The target is an MBL fold metallo-hydrolase from Streptomyces, possibly a single domain of it: REVEDGDILDFGGGAVVIAVPGHTEGSIALHLPEPAVLFTGDAVANVGRTMLGVFNTDRARAIESLHRLAKLEVETAVFGHGDPIGRGATAALQAAAAATM

The starting design is a 92-residue minibinder: NEEEEEEEERIKILKVLIEFSSGAIKLIKAGIFEKIEKLFKAFIDLLKLVSPELAEKIEKGYKKAMKAGNKKSLINLLREIKKFAEEKLREQ

Co-folded model of the target and the binder:
């Protein structure tokens, strides 16, 4: 019923919708593999440093969602809160995921 | 049923359009332009799934804005997409 392994929905055109529950049950991220861009929504914030998003309804699930996003190869990330990262987004996401361990 | 399933998919696309347009506006305002063409292509492809007519208008406006180097016009196109999606969600 709920998405545990990060369902990937492809609308064509190279855009992939990724379920990232935890902030809300229906939270999504959007990955565009060709330009290597990720829109994280509120699953991840970048306010001084990249970190787990805040105000989560289910923190354990939010952490799982962050770890799935950290596996993506992305150059650019845009967050629901905080400044975008123009380059090096994967490294920032990986550091954020490591901080939850 | 199939009709309800199609409506749920349309709602998901509208929500994606809102998140996408908000994020793209942030990129443009932050001066991160190197990927704008591919981002707008993806926007237009997604928009075609819910409004082919608006997608055509946005595509024409995008081409004009890129020829002019007009950052403000690009942001306005994204706001138009966002408003469309928000209005359609309220009708649900």
């Amino acid at each position: 019923r709920e998405v545990e392994d990060g369902d990937i929905l492809d609308f064509g055109g190279g855009a992939v919708v990724i379920a990232v529950p935890g902030h809300t049950e229906g939270s999504i991220a959007l990955h565009l593999p060709e330009p290597a861009v990720l829109f994280t929504g509120d699953a991840v914030a970048n306010v001084g440093r990249t970190m787990l998003g805040v105000f989560n309804t289910d923190r354990a699930r939010a952490i799982e969602s962050l770890h799935r996003l950290a596996k993506l190869e992305v150059e650019t990330a845009v967050f629901g809160h905080g400044d975008p990262i123009g380059r090096g987004a994967t490294a920032a996401l990986q550091a954020a995921a490591a901080a939850t361990m | 049923n199939e009709e309800e399933e199609e409506e749920e998919e349309r709602i998901k696309i509208l929500k994606v359009l809102i998140e996408f347009s908000s994020g793209a506006i942030k990129l443009i305002k932050a001066g991160i332009f190197e990927k704008i063409e591919k981002l707008f292509k993806a926007f237009i492809d997604l928009l075609k799934l819910v409004s082919p007519e608006l997608a055509e208008k946005i595509e024409k406006g995008y081409k004009k804005a890129m020829k002019a180097g007009n950052k403000k016009s690009l942001i306005n196109l994204l706001r138009e997409i966002k408003k469309f999606a928000e209005e359609k969600l309220r009708e649900q």

The site is a largely hydrophobic patch of strands and loops, including target F11, L30, L32, V37, F39, V78 and P84, with acidic E34 and E75 nearby. The binder lays helices 1 and 2 across it. Every structure and binding outcome described here comes from computational prediction, not measurement.

Each candidate is compared with the parent sequence, the best design up to that point. Edits always refer to the binder, and target residues are labelled as such.

## Candidate 1

The E19R, F20W, K35I variant is predicted to engage the target far less strongly than the parent sequence. It has no reliable pose, so only the old contacts can guide us. On helix 1, E19 grazes target G41, and F20 packs against target L30, L32 and F39. On helix 2, K35 forms a salt bridge with target E75 and hydrogen bonds to target T76 and the P35 backbone. Isoleucine cannot make these side-chain bonds, and tryptophan may crowd position 20, but the effects cannot be separated.

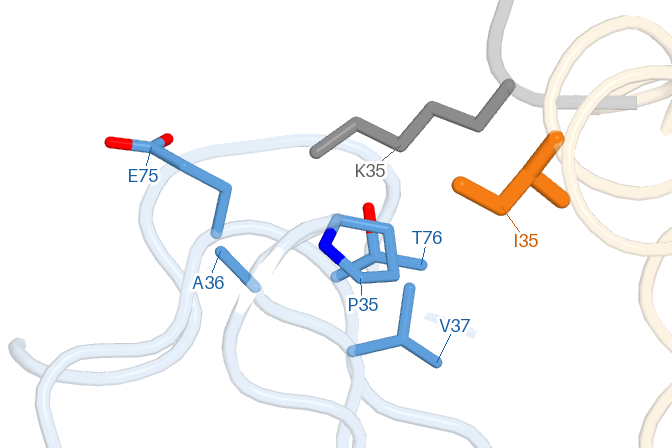
K35I beside target P35, V37, E75 and T76, with the old side chain gray, the new one orange and target residues blue. The close-ups each come from a single predicted structure, whose polar contacts are dashed; some don't hold up in repeat predictions, and the text doesn't count them.

## Candidate 2

For E9W, K26W and K35H, we expect much weaker binding than the parent sequence's. Again the placement is uncertain. E9, on helix 1, has no steady contact to lose, but K26 on that helix lies against target V78 and hydrogen bonds to the backbone of target F79 and G80. Tryptophan and histidine probably cannot reproduce the reach and charge of the lysines.

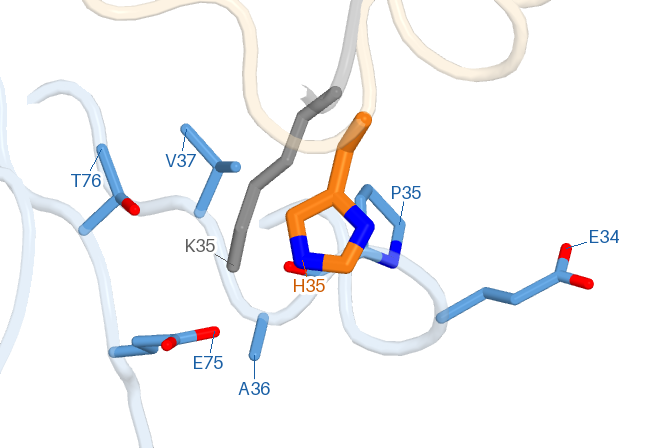
K35H, laid onto the parent's pose, near target P35, E75 and T76.

## Candidate 3

Our read on L27A, K38H and L39M is a probable large loss in predicted affinity. No dependable complex emerges. In the parent, L27 on helix 1 covers target V78 and P84. On helix 2, K38 pairs with target E34, and L39 meets target L32, V37 and F39. Alanine gives up hydrophobic surface and histidine most of the charge, so either may contribute, as may the reshaping at 39.

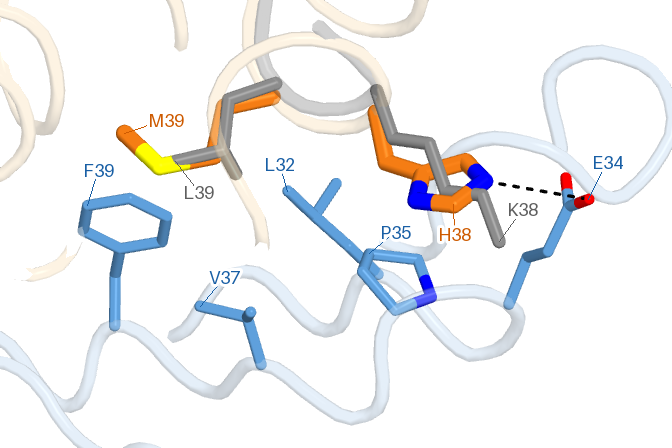
K38H and L39M with target L32, E34, P35, V37 and F39.

## Candidate 4

The E8R, A42I, E59D variant is modelled as engaging the target more strongly than the parent sequence. Positions 8 (helix 1) and 59 (helix 3) make no steady contact before or after. On helix 2, A42 only brushes target L32, whereas I42 packs against target L32 and P35. Filling that space with a larger hydrophobic group is the likeliest explanation, though it is not tested alone. All three edits enter the parent sequence.

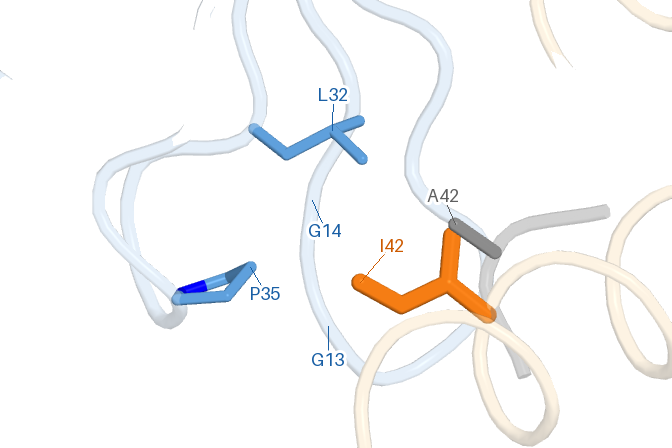
A42I near target G13, G14, L32 and P35.

## Candidate 5

With E19N, K35Y and L39Y, binding is expected to be far weaker than the parent sequence's. The variant cannot be placed with confidence. E19 has only glancing contacts to lose. Tyrosine at 35, however, cannot keep the salt bridge to target E75, and at 39 it puts a bulky ring where leucine fits against target V37. The tyrosines are therefore the more plausible causes.

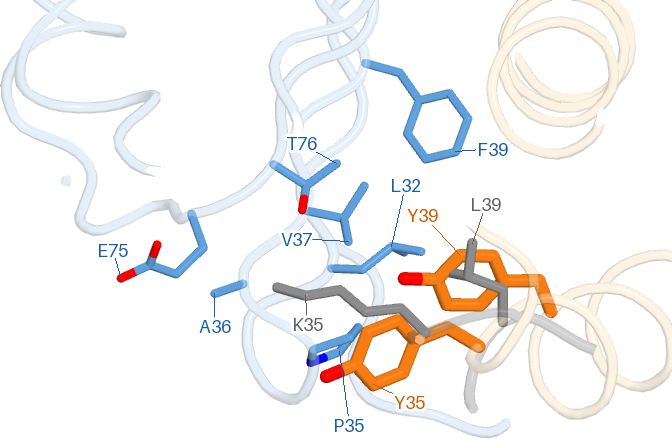
K35Y and L39Y among target P35, V37, F39, E75 and T76.

## Candidate 6

For L27R, the prediction points to a large loss in affinity. This edit alone leaves the binder without a convincing pose. Leucine packs against target V78 and P84, neither of which can compensate arginine's charge. Together with the earlier alanine variant, this suggests that position 27 needs both hydrophobicity and enough bulk.

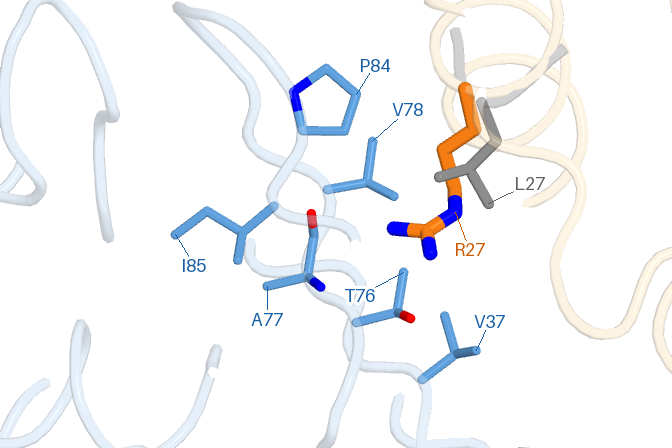
L27R, laid onto the parent's pose, near target V37, V78 and P84.

## Candidate 7

The I32V, K38R, I42A variant is predicted to bind much less strongly than the parent sequence. Shortening loop residue I32 loosens its contact with target G86, and alanine at 42 trades packing on target L32 and P35 for faint contacts. R38 keeps target P35 and also reaches E34, evidently without making up the difference. The result is consistent with a benefit from I42, although the loop edit may share responsibility.

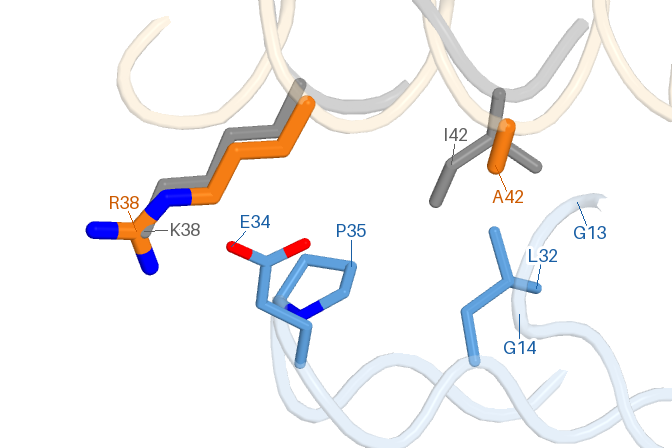
I42A and K38R with target G13, L32, E34 and P35.

## Candidate 8

For E9Y, K12L and L27K, we again expect far weaker binding than the parent sequence's. The pose is unresolved. E9 only skims target L9, but K12 on helix 1 forms a salt bridge with target D7 that leucine cannot retain. L27K also puts a charge on the hydrophobic spot where arginine fares poorly, which could be explanation enough.

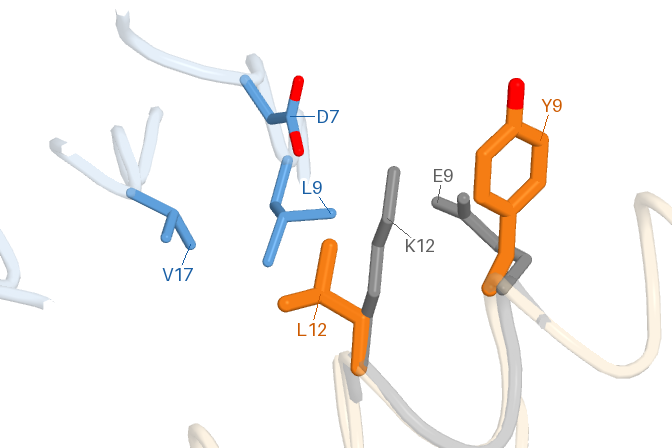
E9Y and K12L, laid onto the parent's pose, near target D7, L9 and V17.

## Candidate 9

L49Q probably makes no real difference to predicted affinity. On helix 2 of the current parent, L49 makes only marginal contact with target F11, and glutamine does the same. This peripheral position seems not to need a hydrophobic residue. The edit is not carried forward.

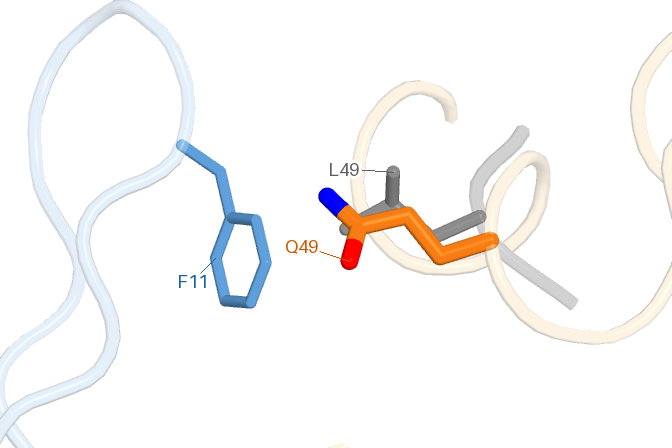
L49Q beside target F11.

## Candidate 10

The E19N, D45S, L49I variant is computed to engage the target about as strongly as the parent sequence, which is retained. Position 19 exchanges light contacts with target F39 and G41 for one with target I28. Position 45, on helix 2, has no steady partner either way, and I49 slips away from target F11. Little is at stake in these contacts, and the tolerance of E19N here adds to suspicion of the tyrosines in candidate 5.

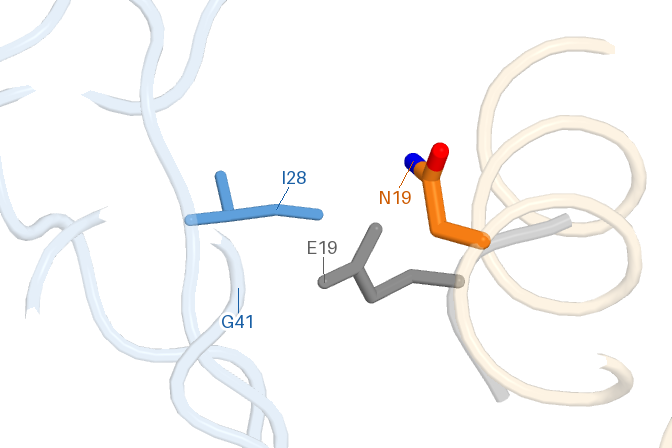
E19N near target I28 and G41.

## Candidate 11

For E9D, expected binding is on par with the parent sequence's. The shorter acid keeps the charge and loses a faint touch on target L9, which apparently contributes little. The parent is unchanged.

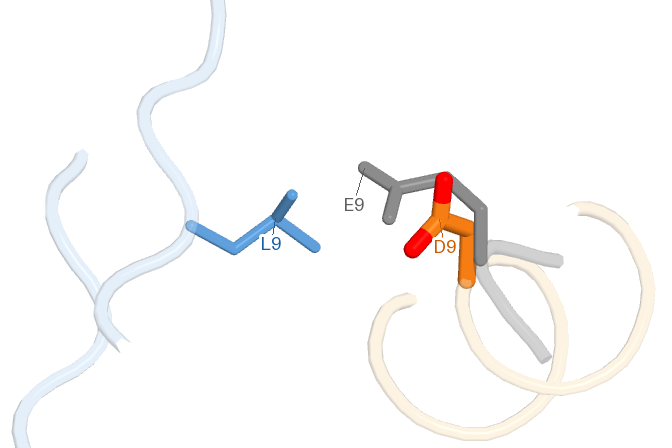
E9D near target L9.

## Candidate 12

Our read on K26L, K38I and I42M is a probable loss in predicted affinity. Hydrophobic contact survives: L26 still meets target V78, I38 meets target P35, and M42 keeps target L32 and P35. Binder M42 and F20 even gain contact with target F11. What disappears is K26's hydrogen bonding to the backbone of target F79 and G80, a plausible but unisolated cause of the decline.

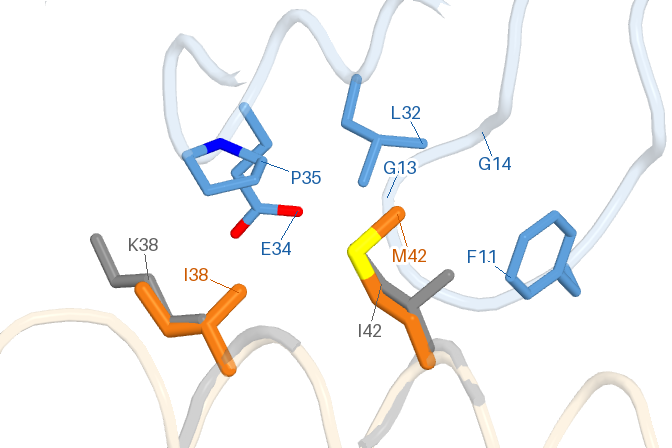
I42M and K38I with target F11, L32, E34 and P35.

## Candidate 13

The F20M variant is predicted to engage the target more strongly than the parent sequence. Methionine packs against the same target residues as phenylalanine, L30, L32 and F39, so the contacts alone do not explain the gain. A flexible hydrophobic chain may settle among them more easily than a rigid ring. F20M joins the parent sequence.

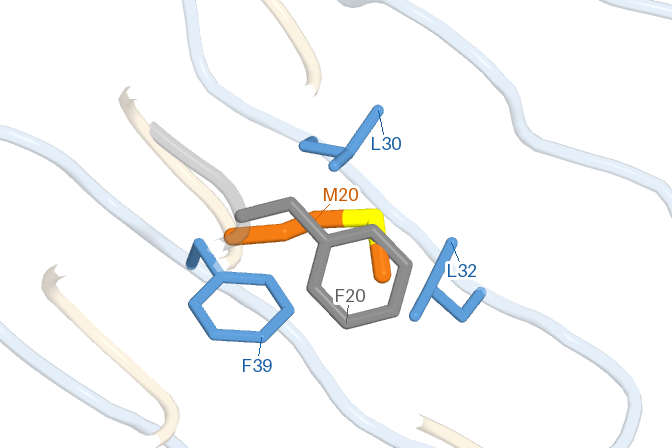
F20M against target L30, L32 and F39.

## Candidate 14

For E9R, K15R and E19L, all on helix 1, we expect stronger binding than the parent sequence's. R9 only grazes target I8, L9 and D10. R15 keeps lysine's hydrogen bond to the target R1 backbone, adds one to the target G26 backbone, and packs on target I28.

In this parent, E19 packs on target F39 and hydrogen bonds to the target G41 backbone. Leucine gives up that bond but spreads across target I28, A29 and F39, nonpolar surroundings that should suit it better than an acid. Elsewhere, binder K35 loses its packing on target T76. Positions 15 and 19 are the likely sources of the gain, and all three edits are carried forward.

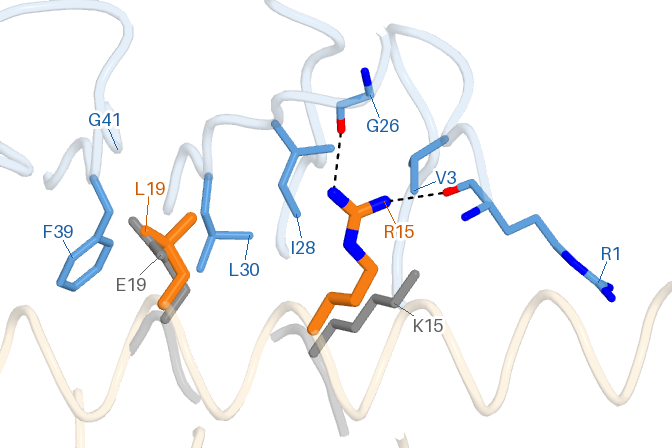
E19L and K15R with target R1, G26, I28, F39 and G41.

## Candidate 15

R15S, L19N and L27V together probably bring a large loss in predicted affinity. S15 loses all of arginine's steady contacts, N19 merely brushes target I28 and L30, and V27 loses target P84 while scarcely reaching V78. Any of these retreats could matter. Valine's poor reach suggests that hydrophobicity alone is insufficient at 27.

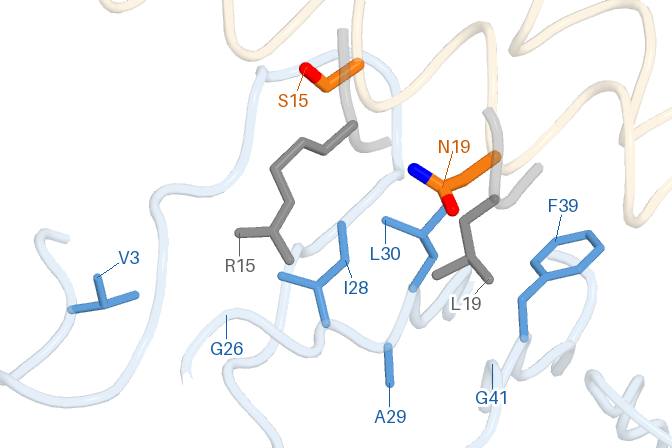
L19N and R15S near target G26, I28, A29, L30 and F39.

## Candidate 16

The R9Y variant is modelled as binding about as strongly as the parent sequence and is not adopted. Tyrosine replaces arginine's glancing contacts with packing on target L9, but binder I13 loses its own contact with that residue, so the changes may cancel. Arginine at 9 thus seems inessential to the gain in candidate 14.

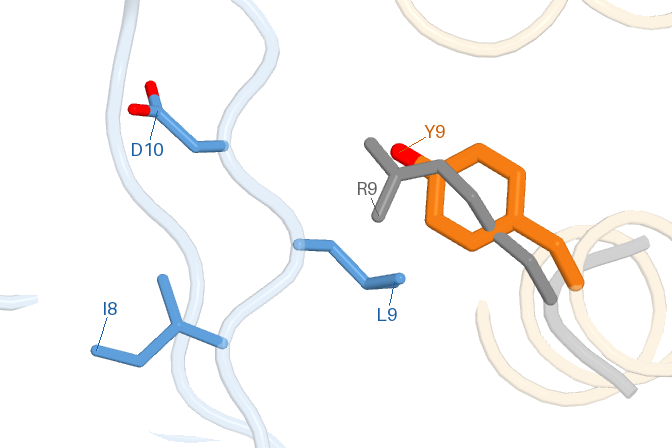
R9Y beside target I8, L9 and D10.

## Candidate 17

For M20Q, G23A and K38Y, expected binding is far weaker than the parent sequence's. No trustworthy pose is found. Glutamine brings a polar amide to the spot bounded by target L30, L32 and F39. G23, on helix 1, lies just against target F39 and V78, where even a methyl group might intrude, and tyrosine replaces the lysine resting on target P35. Their separate effects are unknown.

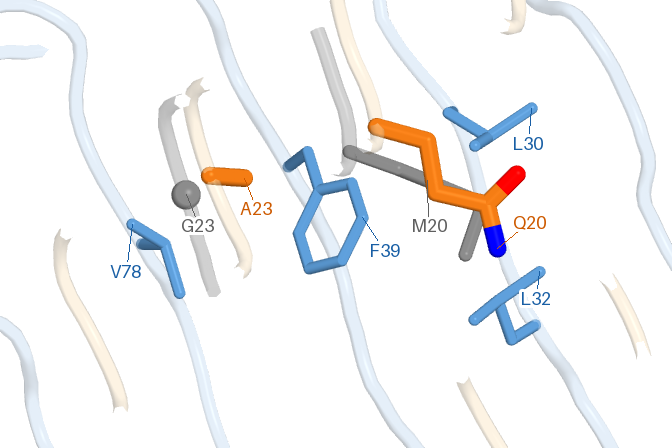
M20Q and G23A with target L30, L32, F39 and V78.

## What the target wants

The best design is candidate 14, which carries E8R, E9R, K15R, E19L, F20M, A42I and E59D. It has a confidently modelled interface and is predicted to bind far better than the starting design.

Its sequence is: NEEEEEERRRIKILRVLILMSSGAIKLIKAGIFEKIEKLFKIFIDLLKLVSPELAEKIDKGYKKAMKAGNKKSLINLLREIKKFAEEKLREQ

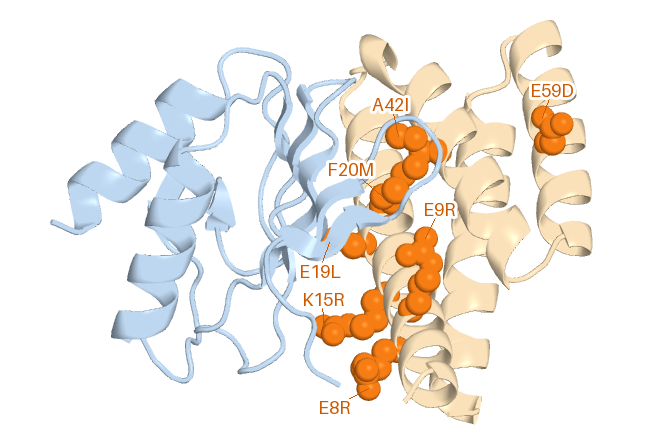
The final complex, with the target pale blue, the binder pale orange and side chains that differ from the start as orange spheres.

The predictions favor a well-fitted hydrophobic center. Single edits give the firmest evidence: methionine is preferred to phenylalanine at binder position 20, against target L30, L32 and F39, and leucine to arginine at 27, against target V78 and P84. Combined edits also support leucine at 19 and 39 and isoleucine at 32 and 42.

Around that center, the predictions favor long, basic side chains. Binder K12 and K35 pair with target D7 and E75, while R15 and K26 hydrogen bond to the target backbone. Binder positions 9 and 49 appear tolerant, and R8 and D59 have no demonstrated benefit, with R8 lying near the like charge of target R1.

Above all, the models argue against a charge at 27. More tentatively, they disfavor shrinking 27 or 42, placing a polar group at 20 or bulky rings at 20 and 39, and replacing the bonding lysines with residues that cannot make the same bonds.